Researcher: A binder here has to cover greasy side chains and pair with an exposed strand backbone while accommodating the acidic residues around them. The target is a PDZ domain-containing protein from Bacillariophyta, possibly just one domain of it, and the design is an 84-residue minibinder.

Target: MLSMIGTGFSFEDGEQILVSVQKPMGMVLEQDDNESAKIVVTELDPSASAARAGIQVGDVLVAVQNTSVEQVDLDSVLGFIQNGPRVMNLRFQRPQQG

Starting design: MSKEEVLSRLRNIRRRSEGKVKKGFVSDEFIEEVIREVKSLEVPEKDKEEILRLLEEAIGASQKRKRKLYRGINYHLQKMIMGQ

Modelled complex:
């Protein structure tokens, strides 16, 4: 019974954010061309469910439905999200504040 | 045309556009293809106005400007793909 966990969890600074987000999510994802191939939130509709769940521009998507997407190309991730249920569990890594 | 088919076509456009942008060259011919494909989507015209305006502005533009406009085009593509 963990009724009070409504956002991501971390042991020190909130580095990882686990959220449930209802479609339409209201975020835009881009993937870097470099070796890291990180999938980053680059735009966010402040009135939509992703923003309400606490996702921020700059967050790095690391898992969808508890499956790592850290080595998955963006097109495949968008297809996975499109074909998934209305409410999806997403995990993000929040960059260090700088 | 089904919602699923519309979204599939949008993802196809996004993928092909990504390829052109990453190679550093986006031809007017390719942009004209995308315009035709977006116009053929069975979605409200309101939802296509922004992306079409950007696409039309890119016709005849320098490659630097096309790439800049394509950031906005990609934004609207993904908004349509995931924001429905």
């Amino acid at each position: 019974m963990l009724s009070m966990i409504g956002t991501g969890f971390s042991f020190e600074d909130g580095e990882q954010i686990l959220v449930s987000v209802q479609k339409p999510m209201g975020m835009v994802l881009e993937q870097d061309d470099n070796e890291s191939a990180k999938i980053v939130v680059t735009e966010l509709d402040p009135s939509a469910s992703a923003a309400r769940a606490g996702i921020q521009v700059g967050d790095v998507l690391v898992a969808v439905q508890n499956t790592s997407v850290e080595q998955v190309d963006l097109d495949s991730v968008l297809g996975f999200i499109q074909n998934g249920p209305r409410v999806m569990n997403l995990r993000f890594q929040r960059p260090q504040q700088g | 045309m089904s919602k699923e088919e519309v979204l599939s076509r949008l993802r196809n456009i996004r993928r092909r556009s990504e390829g052109k942008v990453k190679k550093g060259f986006v031809s007017d011919e390719f942009i004209e293809e995308v315009i035709r494909e977006v116009k053929s989507l069975e979605v409200p015209e309101k939802d296509k106005e922004e992306i079409l305006r950007l696409l039309e502005e890119a016709i005849g533009a320098s490659q630097k400007r096309k790439r800049k406009l394509y950031r906005g085009i990609n934004y609207h593509l993904q908004k349509m793909i995931m924001g429905q």

Modeller: Every structure and binding outcome here is computed rather than measured. The binder starts with helices 1 and 4 facing the target. On helix 1, Arg14 and Arg15 form salt bridges with target Asp75, and Lys22 with target Asp33. On helix 4, Gln78 hydrogen-bonds to the backbone of target Leu29, and Met82 rests against target Leu78 and Ile81.

Researcher: That design is our first incumbent. Does a mutant with arginine 14 to aspartate, methionine 82 to valine and glycine 83 to isoleucine bind more tightly?

Modeller: No, predicted binding is weaker, with no reliable pose. Aspartate would put a like charge beside target Asp75, valine shortens the reach toward target Leu78 and Ile81, and isoleucine adds bulk near target Pro24. Any of these could contribute.

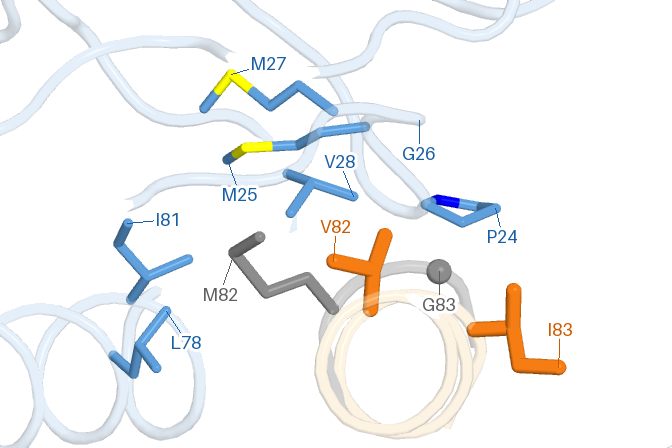
Methionine 82 to valine and glycine 83 to isoleucine, laid onto the earlier pose near target Pro24, Leu78 and Ile81, with old side chains gray, new ones orange and target residues blue. These views use one predicted model apiece and draw its polar contacts as dashes; the text goes by what most predictions agree on, which may be fewer bonds.

Researcher: How does valine 6 to threonine fare?

Modeller: It is predicted to fare worse. Binder Val6 has no steady target contact, and the mutant cannot be placed confidently. A hydroxyl might unsettle helix 1, but the contacts offer no explanation.

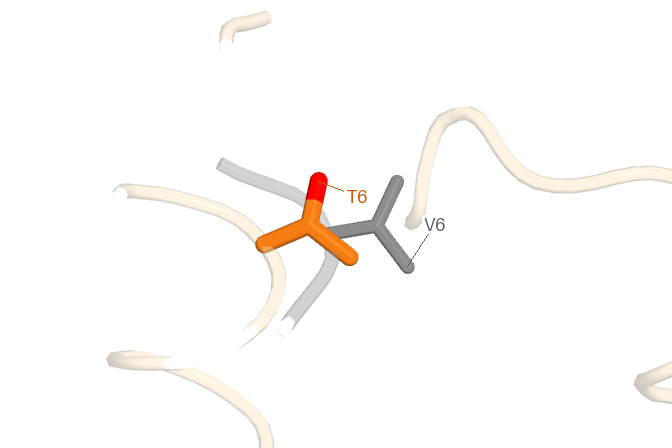
Valine 6 to threonine, with no target residue close enough to draw.

Researcher: Does binding survive serine 40 to glutamate intact?

Modeller: Yes, predicted binding is about the same. Neither side chain on helix 2 keeps a target contact, which may explain why the charge is tolerated. The incumbent stays.

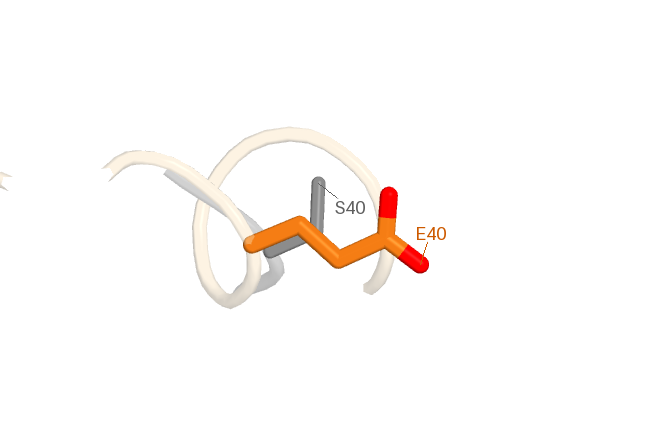
Serine 40 to glutamate, with no target residue nearby.

Researcher: Does arginine 15 to tyrosine make it bind better?

Modeller: No, it is expected to bind worse, and no dependable pose emerges. Neutral tyrosine cannot replace the salt bridge from binder Arg15 to target Asp75.

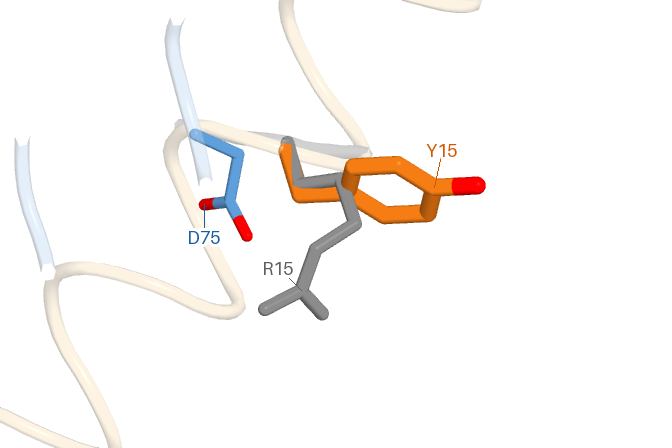
Arginine 15 to tyrosine, laid onto the earlier pose beside target Asp75.

Researcher: Verdict on glycine 83 to phenylalanine?

Modeller: Detrimental in the prediction, with an uncertain pose. Binder Gly83 sits in the terminal loop and only grazes target Pro24. That loop may need glycine's smallness or flexibility, which would also fit the earlier mutant containing isoleucine.

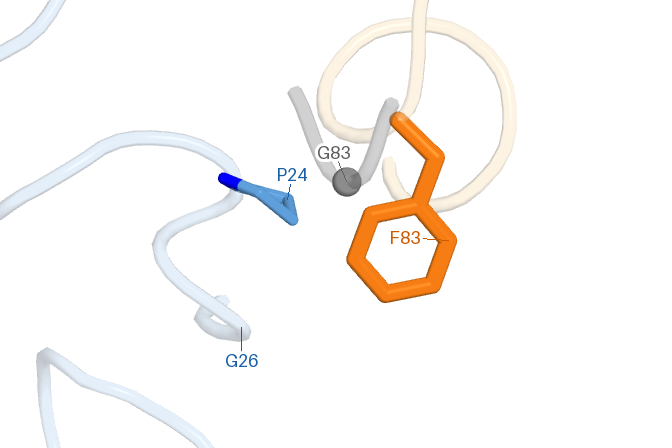
Glycine 83 to phenylalanine, laid onto the earlier pose near target Pro24 and Gly26.

Researcher: With lysine 22 to arginine, valine 38 to phenylalanine and glutamine 78 to aspartate, is binding tighter?

Modeller: No, computed binding is weaker and the pose unresolved. Aspartate is shorter than binder Gln78 and lacks its amide, so the bond to the target's Leu29 backbone may suffer. But Lys22 also changes, as does Val38 on the binder's helix 2, away from the interface, so blame is uncertain.

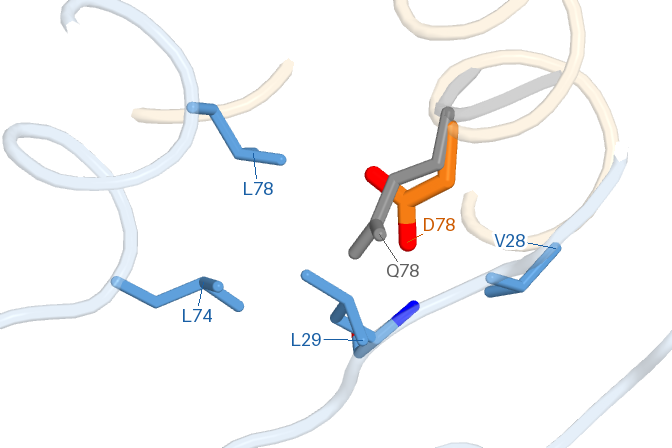
Glutamine 78 to aspartate, laid onto the earlier pose near target Val28, Leu29 and Leu78.

Researcher: Briefly, how does arginine 15 to phenylalanine fare?

Modeller: Worse, as modelled, with no trustworthy pose. Like tyrosine, it offers target Asp75 a ring in place of a positive charge, suggesting that the charge matters.

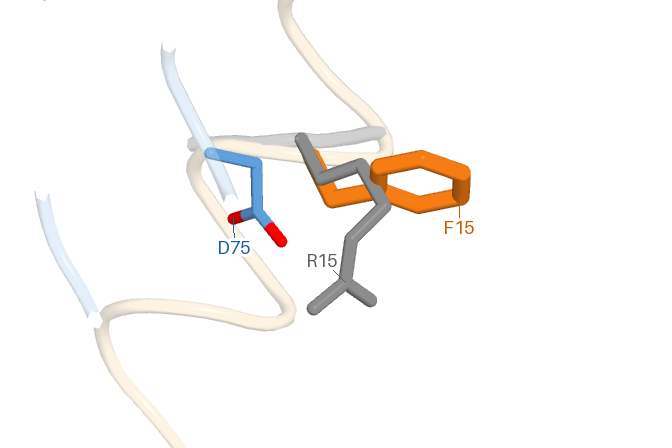
Arginine 15 to phenylalanine, laid onto the earlier pose beside target Asp75.

Researcher: Does binding survive lysine 22 to arginine alone?

Modeller: No, it weakens in the prediction, and the placement is doubtful. Arginine keeps the charge that binder Lys22 offers target Asp33, so charge alone cannot explain this. Shape may matter.

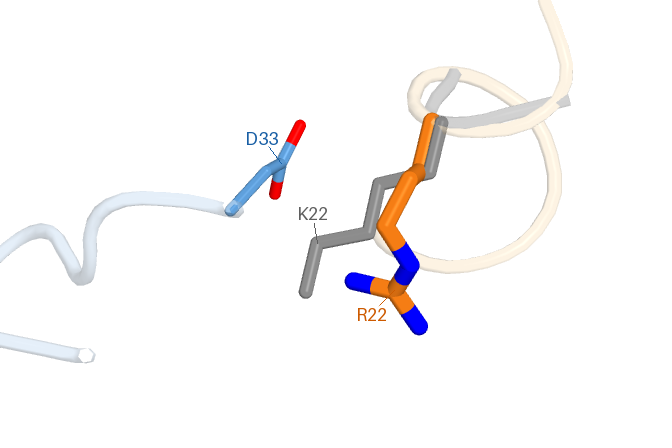
Lysine 22 to arginine, laid onto the earlier pose beside target Asp33.

Researcher: Does lysine 22 to alanine improve binding?

Modeller: No, predicted binding falls, again without a reliable pose. Alanine cannot form the salt bridge to target Asp33. Taken with arginine, this suggests a preference for both lysine's charge and its shape.

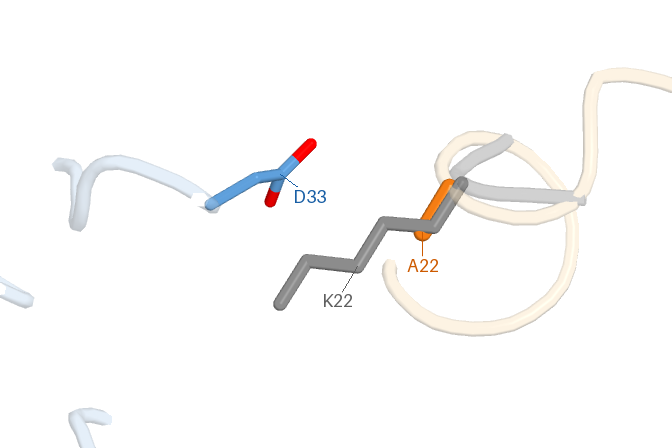
Lysine 22 to alanine, laid onto the earlier pose beside target Asp33.

Researcher: Verdict on arginine 14 to lysine, lysine 22 to glutamine and glutamine 78 to glutamate?

Modeller: Detrimental, as computed, with no settled pose. These conservative-looking changes shorten the reach to target Asp75, remove the charge facing target Asp33 and take a hydrogen-bond donor away from target Leu29. Their effects cannot be separated.

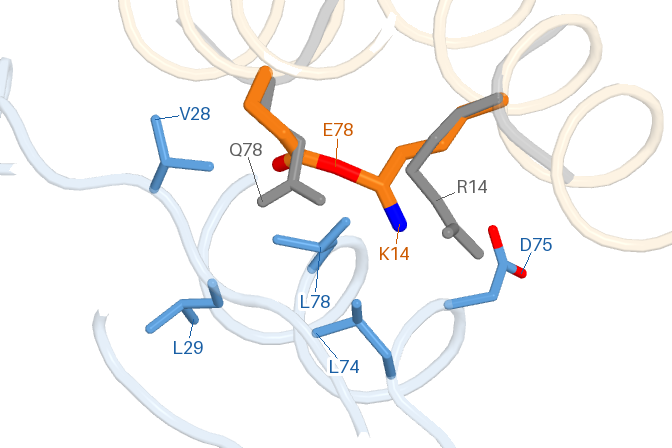
Glutamine 78 to glutamate and arginine 14 to lysine, laid onto the earlier pose near target Leu29 and Asp75.

Researcher: Does serine 17 to methionine bind more tightly than the incumbent?

Modeller: Yes, it is predicted to bind more tightly, and it becomes the incumbent. Neither residue steadily touches the target, although binder Arg11 gains a salt bridge with target Asp75. Methionine favors helices more than serine does, so it may help by steadying helix 1.

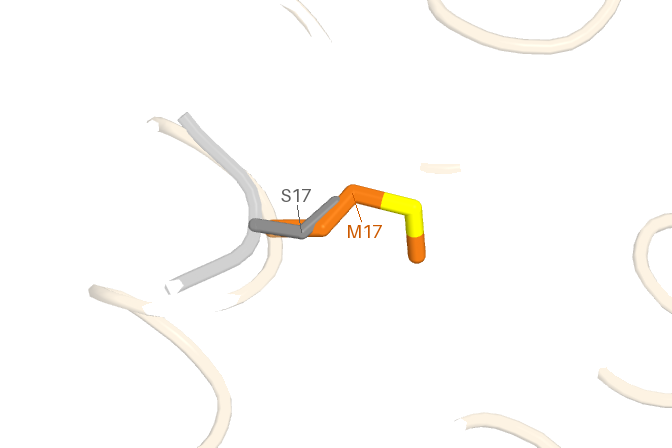
Serine 17 to methionine, with no target residue close enough to draw.

Researcher: How does it fare after adding glutamate 18 to glutamine, methionine 80 to isoleucine and isoleucine 81 to leucine?

Modeller: Far better in the prediction, and all three carry forward. Binder Glu18 only brushes target Gln31 and Leu74, whereas Gln18 hydrogen-bonds to that Gln31's backbone. An amide supplies a donor and removes a negative charge near an acidic stretch. On helix 4, Ile80 now grazes target Gln82, while Leu81 keeps its predecessor's contact with target Leu78 but loses target Gln82.

Elsewhere, binder Tyr70 and Asn74 gain hydrogen bonds to target Glu30. Binder Arg14 picks its bridge to target Asp75 back up as Arg11 loses its own, and they leave target Leu78 and Gly79, respectively. No single change can take the credit.

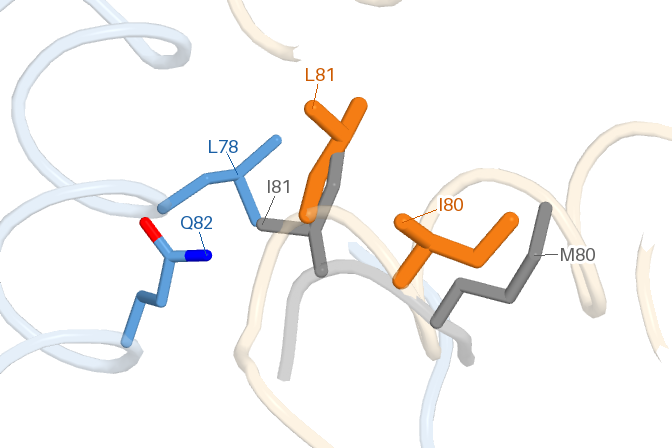
Isoleucine 81 to leucine and methionine 80 to isoleucine, with target Leu78 and Gln82.

Researcher: Does binding survive lysine 46 to aspartate intact?

Modeller: Yes, and predicted binding improves, giving a new incumbent. Neither residue on helix 3 holds a target contact. Binder Lys79 newly leans on target Pro24, but the link to this change is unclear.

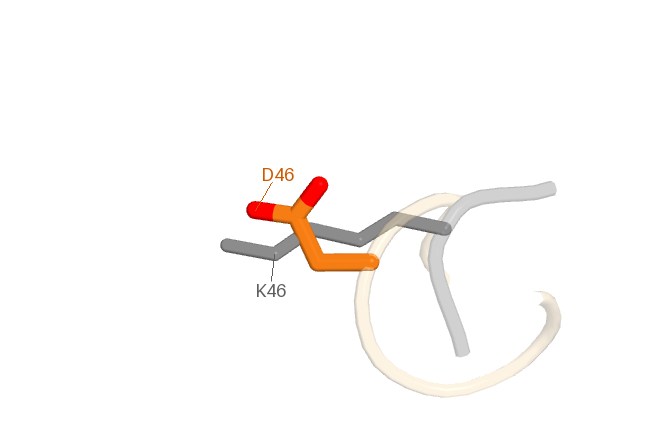
Lysine 46 to aspartate, with no target residue nearby.

Researcher: Does glutamine 78 to tyrosine make it bind better?

Modeller: No, it is expected to bind far worse, with no credible pose. Binder Gln78 lies against target Val28 and Leu29 and bonds to the latter's backbone. A bulky ring probably cannot reproduce that fit. The earlier acidic replacements are consistent with a need for the amide, though neither comes alone.

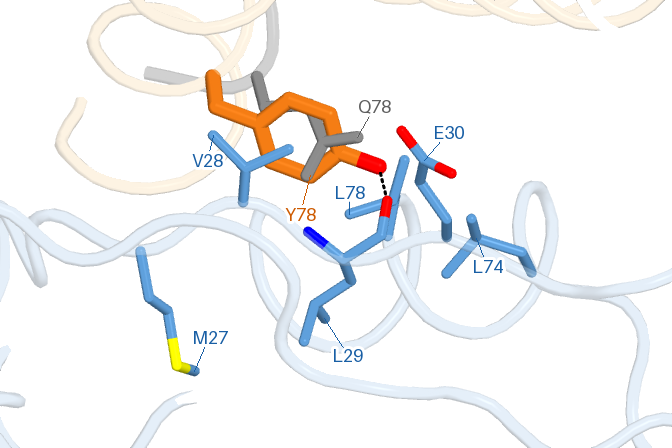
Glutamine 78 to tyrosine, with target Val28, Leu29 and Leu78.

Researcher: Verdict on asparagine 74 to glutamine?

Modeller: Beneficial, as modelled, and it carries forward. Binder Asn74 on helix 4 hydrogen-bonds to target Glu30, whereas Gln74 merely skims target Val28 and Glu30. Binder Gln18 also loses a hydrogen bond to that glutamate, so the contacts do not explain the gain.

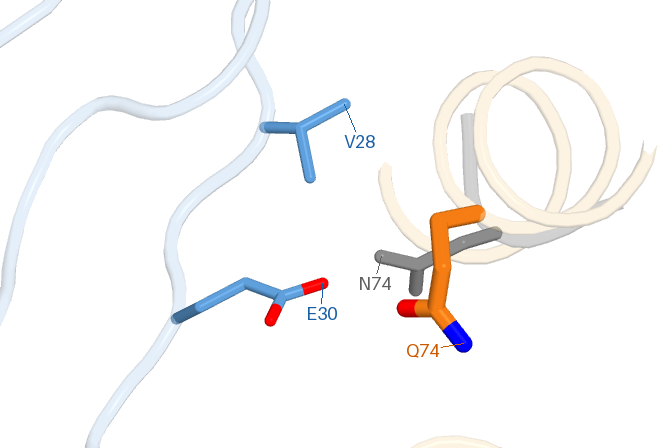
Asparagine 74 to glutamine, with target Val28 and Glu30.

Researcher: Does lysine 79 to proline tighten binding?

Modeller: No, predicted binding is far weaker. The contact with target Pro24 disappears. Binder Tyr75 also leaves target Gly26, binder Met82 leaves target Met25, and binder Ile80 loses its backbone hydrogen bond to target Gln82. Proline probably distorts helix 4, and a regained bridge from binder Lys22 to target Asp33 does not compensate.

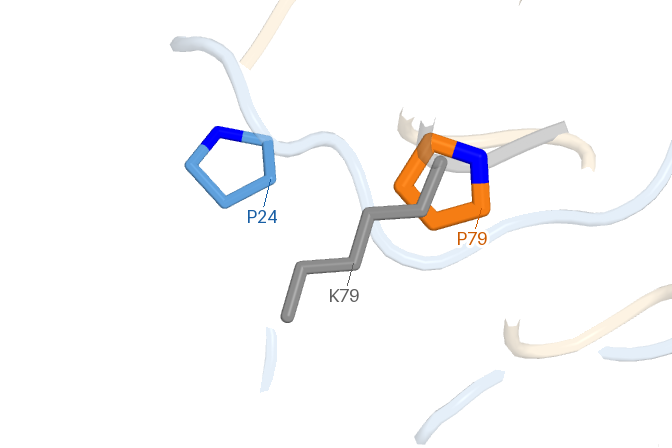
Lysine 79 to proline, with target Pro24.

Researcher: How does leucine 81 to histidine fare?

Modeller: Far worse, as computed. Binder Leu81 lightly touches target Leu78 and Gln82 in the incumbent. Histidine sits more firmly on that leucine, and binder Gln84 reaches target Pro24. However, binder Arg14, Arg15 and Lys79 lose their packing against target Leu74, Asp75 and Pro24, respectively. A polar ring on this greasy patch may shift both helices.

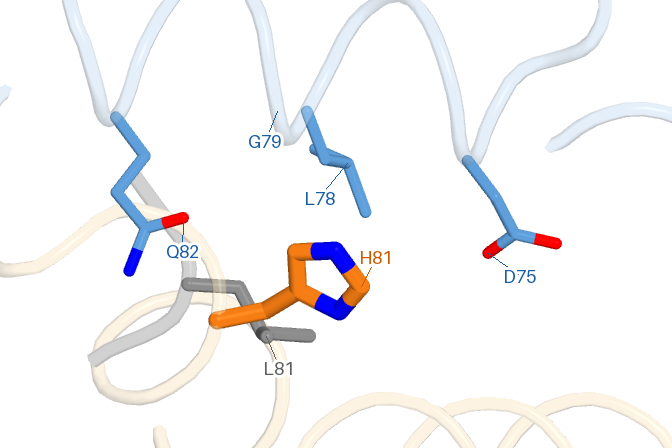
Leucine 81 to histidine, with target Asp75, Leu78 and Gln82.

Researcher: Does binding survive arginine 14 to methionine intact?

Modeller: No, modelled binding weakens greatly. Methionine keeps contact with target Leu74 and adds target Leu78, but forfeits the bridge to target Asp75. Binder Ile80 loses its bond to target Gln82, and binder Met82 leaves target Met25 and Met27. Extra hydrophobic contact apparently cannot replace the charge pair.

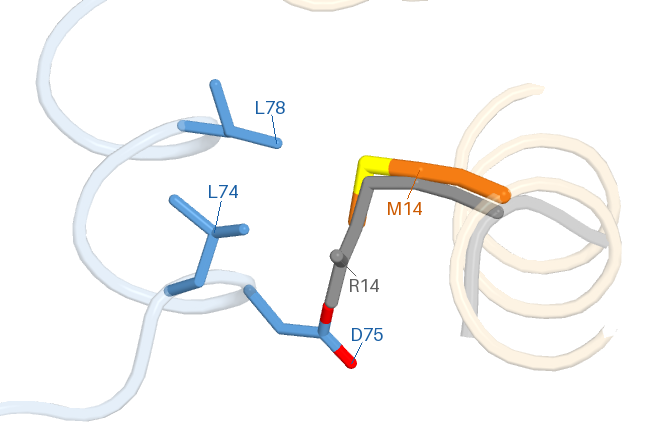
Arginine 14 to methionine, with target Leu74, Asp75 and Leu78.

Researcher: Does arginine 15 to methionine improve binding?

Modeller: No, predicted binding is much worse. The salt bridge with target Asp75 dwindles to a faint touch. Binder Gln84 gains contacts with target Pro24 and Met25, but binder Lys79, Ile80 and Met82 lose theirs with target Pro24, Gln82 and Met25, respectively. As with both aromatic replacements, the missing charge is the likely cause.

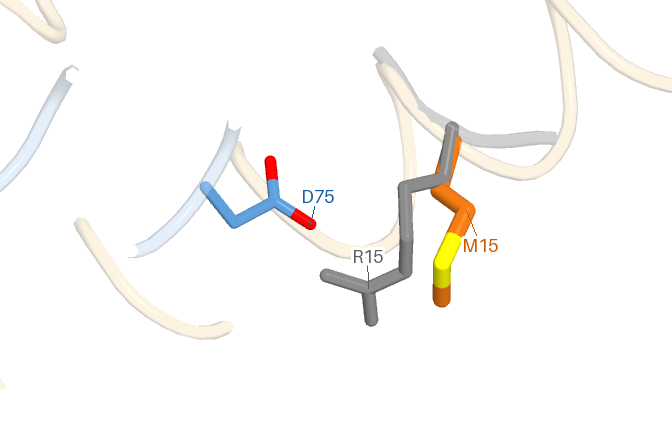
Arginine 15 to methionine, with target Asp75.

Researcher: Which design is best overall?

Modeller: The incumbent, which combines serine 17 to methionine, glutamate 18 to glutamine, lysine 46 to aspartate, asparagine 74 to glutamine, methionine 80 to isoleucine and isoleucine 81 to leucine. It is predicted to bind far better than the start, with a confidently modelled interface.

Final design: MSKEEVLSRLRNIRRRMQGKVKKGFVSDEFIEEVIREVKSLEVPEDDKEEILRLLEEAIGASQKRKRKLYRGIQYHLQKILMGQ

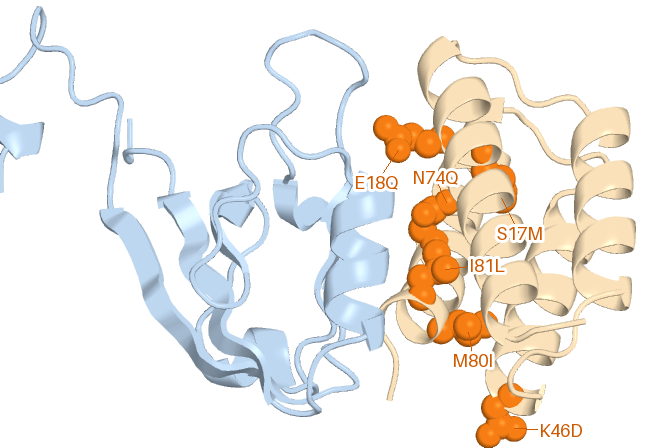
The whole final complex, with the target pale blue, the binder pale orange and side chains that differ from the start as orange spheres.

Researcher: What does this target want from a binder?

Modeller: On helix 1, the predictions favor arginines at 14 and 15 facing target Asp75, and lysine at 22, which finally pairs with target Asp32. They favor a design with neutral amides at 18 and 78, bonding to the target backbone at Gln31 and Leu29, though Gln18's contribution is never isolated.

On helix 4, the favored design lays a long hydrophobic side chain, Met82, across target Met25, Met27, Leu29, Leu78 and Ile81. Binder Tyr70, Arg71 and Tyr75 meet target Glu30, Glu43 and Asp45, although no mutant tests them. Positions without direct contact, such as 17 and 46, can also help.

The predictions argue against neutralizing the binder's Arg14 or Arg15, replacing its Lys22 or Gln78, or introducing proline at 79, histidine at 81 or bulk at 83.